An arginine stood at the rim of a hydrophobic patch on the target, offering a binder both a charged tip to pair with and a long aliphatic stem to lean against. The target was the core-binding domain of the putative integrase/recombinase y4rA from Sinorhizobium fredii.

Target sequence: SAVEQHVQAYERHLRDARALSRQTIINYRPVVRDFLSFRFGDGEISLAQLRAADVTDFVQKKVSRLNMRRAKIVTTALRSFLSYAR

Starting minibinder, 79 residues: NKYDILADFLTVFYAAAVKIKLIEDKYGSGTPEAKKRIKKVIKQGKKDLKKVVEKHKDSDPEGQAMLVDIVQEFKKKFN

Structure prediction before any mutation:
């Protein structure tokens, strides 16, 4: 799917350009997949369309279900992805 | 660029949202004690957001639009 293709490209970036550990990549990958699925569903992925509300809506969804430690992973992973998207 | 602005906004918003959830969990949603503490969290969030705007003040037009967007979104979520 389009989501999986973007996630795979992001994973290659983490491994090849940033040399992150396998465990870190395993932790970040599902966050990015969930965010892209949340915003774009089964449709086309267009990172140019991302807005502030996409971030706040996703965060509020995740905060209702997360303890403080897991919440930090979500923030770190999504921040990493947004930096990659530029 | 706008993606850096969005990433900085994520950090500011997430910190506020988590702190508010923890306050509501501890003191009860809607109580005077929770409301007092939540006001302080939002005040700090506004200060942090001003720092993001200042950091990116010389952005291109897409960045400028994103700065407006994050300020409006923060107000919407915390009004």

That arginine was target R79, surrounded by binder A7, D8, L10 and T11. The binder's first helix ran from target R86, across V55 and V59, to M68, while its third helix met the target between R51 and Q60. All structures and binding effects described here were computed, and only experiments could confirm them. Each candidate was built on the baseline, the best design up to that point, and compared with it.

N1Y+F13S ranked lower than the starting design. In the first helix, binder F13 had covered target T56, V59 and Q60, a surface that the small, polar serine hardly reached. Tyrosine at the binder's N terminus also loosened the contact with target R86, so either mutation could have been responsible.

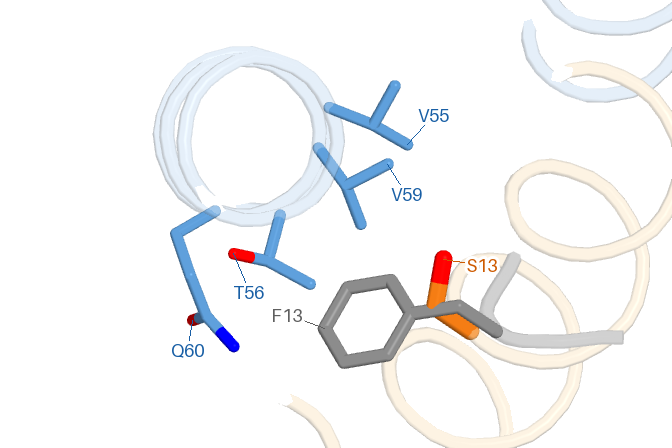
F13S beside target V55, T56, V59 and Q60, with the old side chain gray, the new one orange and target residues blue. Throughout, dashed lines are the polar contacts of just the one model drawn; only those that persist from model to model count as bonds in the text.

L10I+E73L was predicted to impair binding. Isoleucine kept target V55, T75 and L78 but lost R79. In the third helix, leucine removed a negative charge near target D57, yet gave up the glutamate's hydrogen bond to target T56. Any relief of repulsion was apparently outweighed.

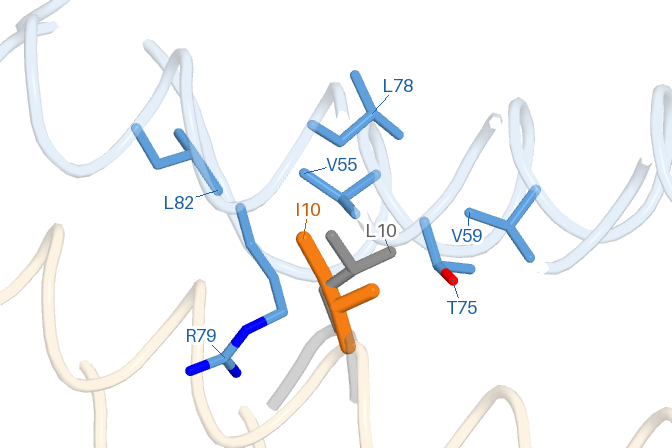
L10I among target V55, T75, L78 and R79.

The candidate with N1W+K21M also ranked lower. Tryptophan found no lasting contact in place of target R86. Methionine, late in the first helix, stayed on target V63 and exchanged S64 for M68, while binder Y14 lost its hydrogen bond to the backbone of target A71. The two mutations' effects could not be separated.

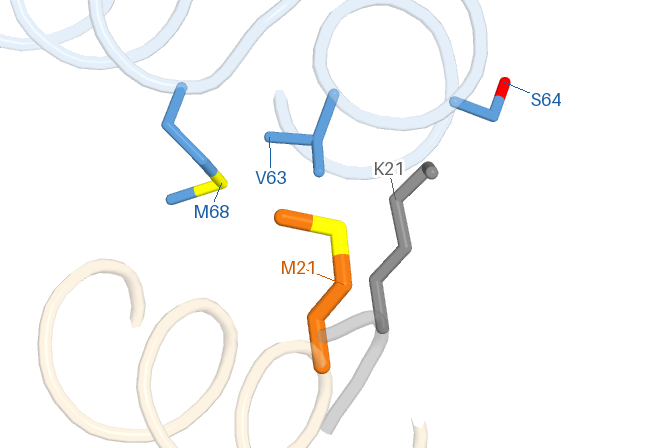
K21M near target V63, S64 and M68.

V18F ranked higher and became the baseline. In the first helix, valine had reached only target M68, whereas phenylalanine spread across V63, N67, M68 and A71, in and around a target loop. The broader nonpolar coverage probably explained the gain, which came despite losing the hydrogen bond from binder Y14 to target A71.

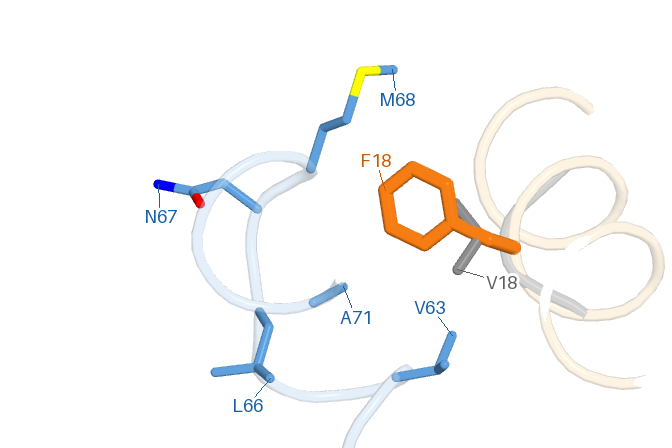
V18F facing target V63, N67, M68 and A71.

With N1E+D69E, binding was predicted to be impaired. The longer acid at binder position 69 formed a salt bridge with target R51 and kept its hydrogen bond to the A52 backbone. However, binder I70 came off target A52, and E1 had no stable partner. A new salt bridge did not guarantee a better design.

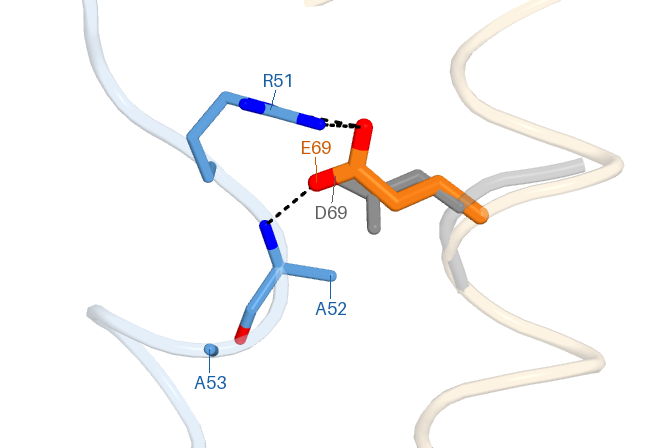
D69E next to target R51, A52 and A53.

F18L+D69S ranked below the baseline. Leucine, like the earlier valine, reached only target M68, suggesting that this loop suited a broad ring better than a branched chain. Serine also lost the hydrogen bond to the backbone of target A52, so the cost may have been shared.

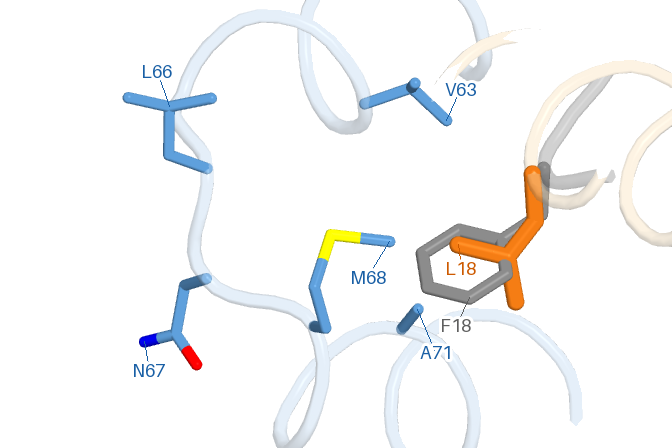
F18L alongside target V63, N67, M68 and A71.

L10A, on its own, was predicted to impair binding. Leucine had sat among target V55, T75, L78 and the stem of R79, at the middle of the interface. Alanine's methyl group only grazed V55 and T75, probably leaving this hollow underfilled.

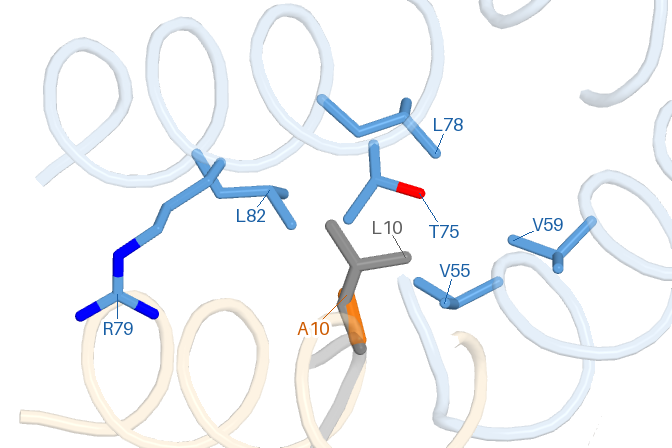
L10A amid target V55, T75, L78 and R79.

A7E ranked about level with the baseline and was not kept. Glutamate still lay against target R79 and L82 and added a salt bridge to R79, but binder D8 lost its own bridge to that arginine. One acid seemed simply to have replaced the other.

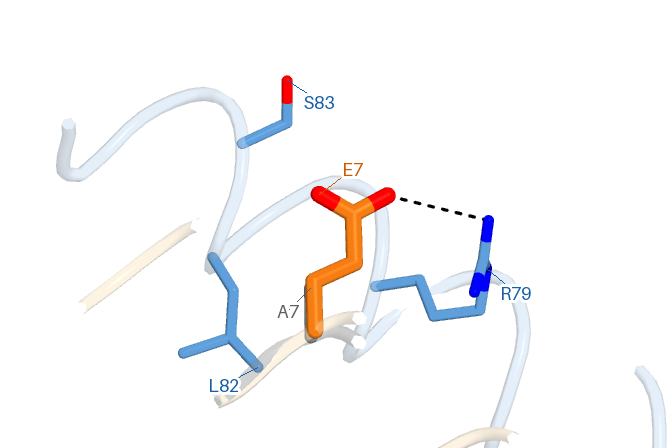
A7E with target R79, L82 and S83.

D8S left predicted binding essentially unchanged, and the baseline stood. Serine gave up the salt bridge to target R79 without making a steady contact of its own. That ion pair was probably worth little, as is common where water competes for surface charges.

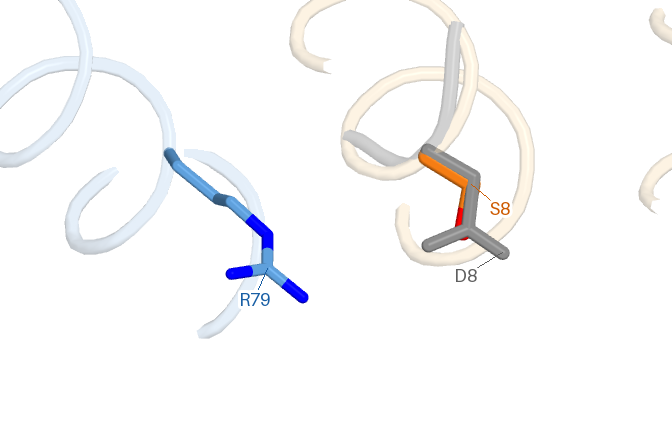
D8S opposite target R79.

N1W alone ranked far lower. Asparagine had only brushed target R86 in this baseline, and tryptophan actually rested against it, so the contacts did not explain the drop. The result did suggest that position 1 had contributed to the earlier losses in which it was mutated.

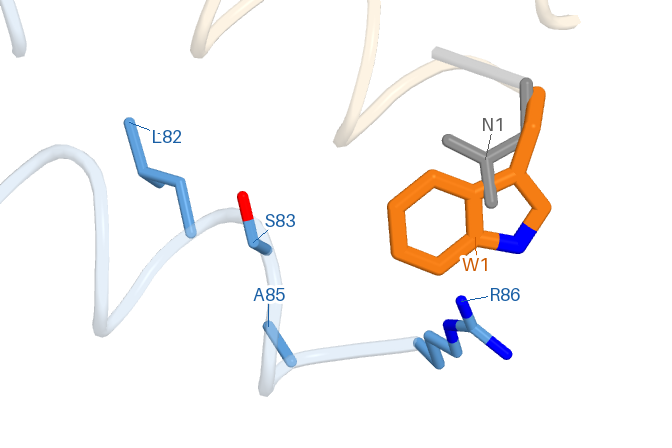
N1W near target L82, S83, A85 and R86.

N1Y+A7W was predicted to impair binding severely. Tyrosine had no steady partner, and tryptophan stayed on target R79 but lost L82. Binder D8, L10 and Y14 also lost contacts with target R79, T75 and V63, respectively. The bulky ring at position 7 may have displaced the helix, though N1Y could also have caused the drop.

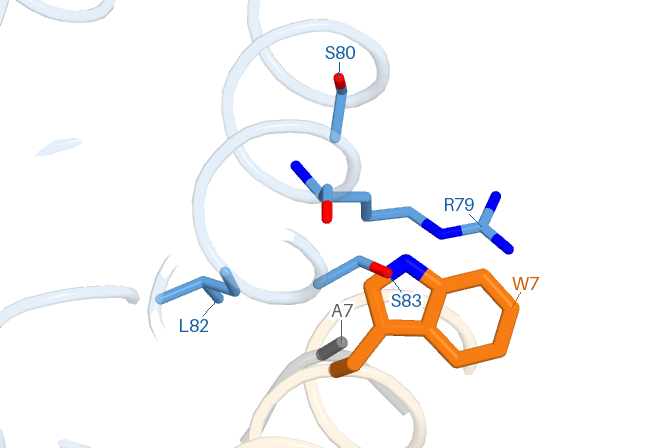
A7W beside target R79, S80, L82 and S83.

L22F+I70V made little difference to the ranking and was set aside. Binder L22 had only skimmed target M68, and phenylalanine made no lasting contact there. In the third helix, valine touched target A52 as isoleucine had, so the interface changed little.

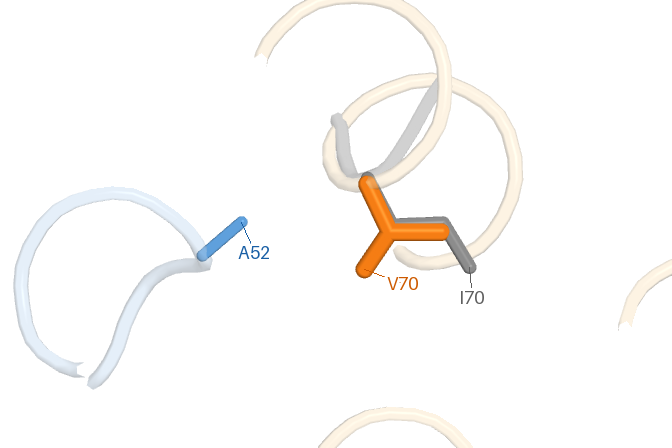
I70V next to target A52.

For D8T+F9M, predicted binding was about the same, leaving the baseline in place. Methionine kept the phenylalanine's contacts with target A52 and T56 and added V55. Threonine dropped the salt bridge to target R79, which also parted from binder A7. Again the D8 bridge looked dispensable.

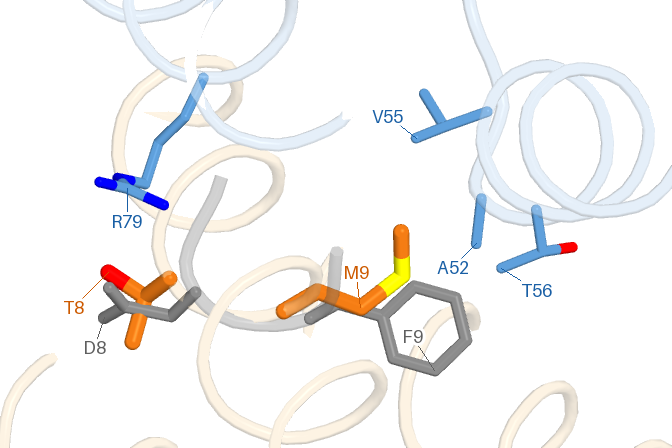
D8T and F9M with target A52, V55, T56 and R79.

L10V+Y14Q was predicted to improve binding, and both mutations were carried forward. Valine retained target V55, T75, L78 and R79, while neighboring binder F9 gained V55. Glutamine touched only target T75, giving up the tyrosine's contacts with V59, V63 and A71. Smaller side chains may have let the helix settle better, but the contacts gave no clear explanation, and neither mutation was tested alone.

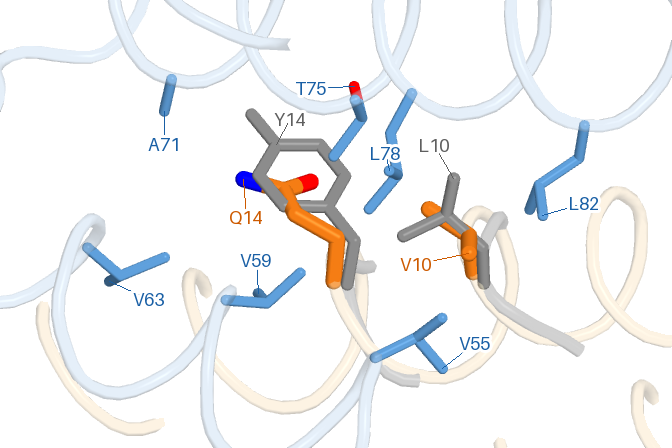
L10V and Y14Q facing target V55, V59, V63, A71, T75 and L78.

V10I+F13M ranked lower than this new baseline. Isoleucine met the same target residues as valine, whereas methionine held target T56 but lost V59 and Q60. Losing the aromatic ring was a plausible cause, as with F13S, although isoleucine at position 10 had also appeared in an earlier losing candidate.

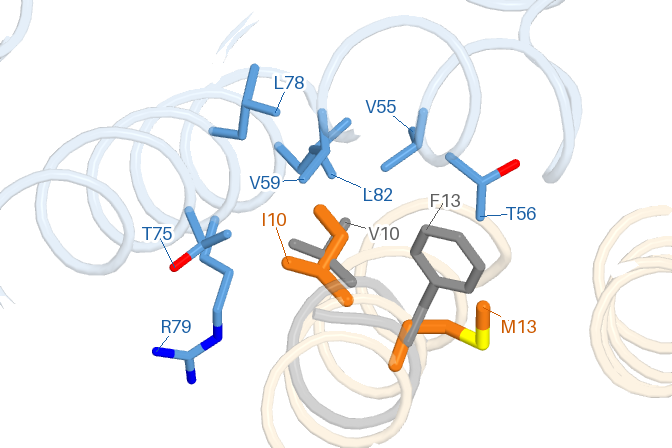
V10I and F13M across from target V55, T56, V59, T75 and L78.

Q14M+K46R ranked higher, and the pair entered the baseline. Methionine left target T75 for V59, L66 and V74, a hydrophobic cluster suited to a flexible, nonpolar chain, and binder F18 regained target V63. Position 46, in the binder's second helix, had no steady target contact before or after, making Q14M the likelier, though unproven, source of the gain.

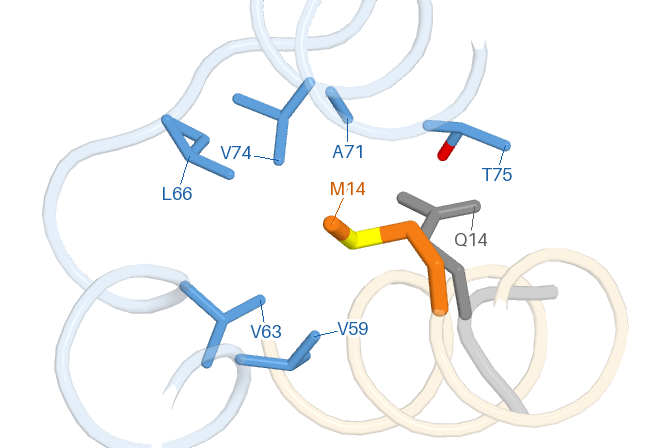
Q14M among target V59, L66, V74 and T75.

L6F+I70M was predicted to impair binding. Phenylalanine kept target L50, V55 and L82 and added R51, but methionine scarcely reached target A52. Binder D69 also lost its packing against A52, and binder K77 its hydrogen bond to target Q60. The changed side chains perhaps disturbed the seating of the third helix.

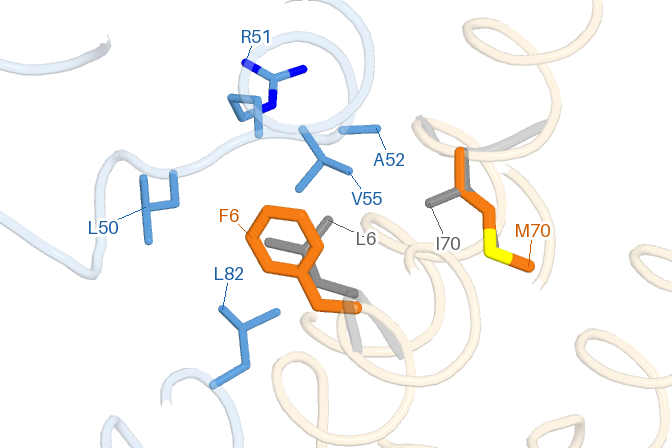
L6F and I70M around target L50, R51, A52, V55 and L82.

The best design overall was therefore the Q14M+K46R candidate, which carried L10V+Y14M+V18F+K46R relative to the start. It ranked far higher than the starting design, and its interface was predicted with confidence.

Final sequence: NKYDILADFVTVFMAAAFKIKLIEDKYGSGTPEAKKRIKKVIKQGRKDLKKVVEKHKDSDPEGQAMLVDIVQEFKKKFN

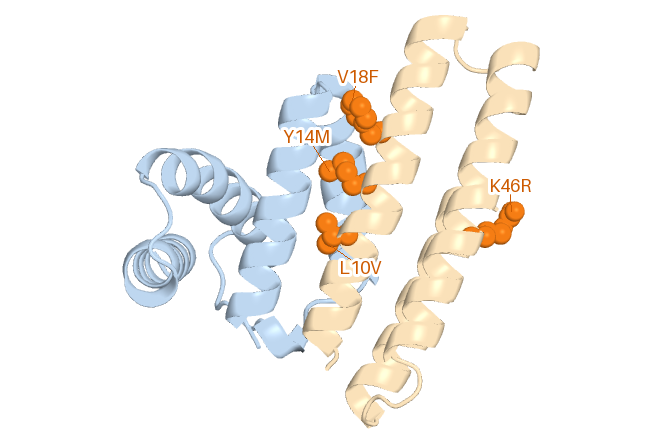
The final complex, with the target pale blue, the binder pale orange and side chains that differ from the start as orange spheres.

For this target, the predictions favored a nonpolar stripe along the binder's first helix, with each side chain sized to its place. The clearest case was phenylalanine at position 18, against the target loop around M68. Paired mutations supported methionine at 14 toward target V59, L66 and V74, phenylalanine at 13 over T56, V59 and Q60, and valine at 10 among V55, T75 and L78. Binder Y3, L6, A7 and F9 extended the stripe. Around it, binder D4, T11, D69 and K77 made polar contacts with target R86, R79, R51 and D57, respectively, though their individual worth was not isolated.

The predictions tolerated the changes tried at binder positions 8, 9 and 22, and gave no reward for moving the salt bridge to target R79 from one acid to another. They disfavored replacing binder N1, especially with tryptophan, and shrinking position 10 to alanine. On the weaker evidence of paired mutations, they also argued against large rings at 6 and 7, isoleucine at 10, and removing the rings at 13 and 18.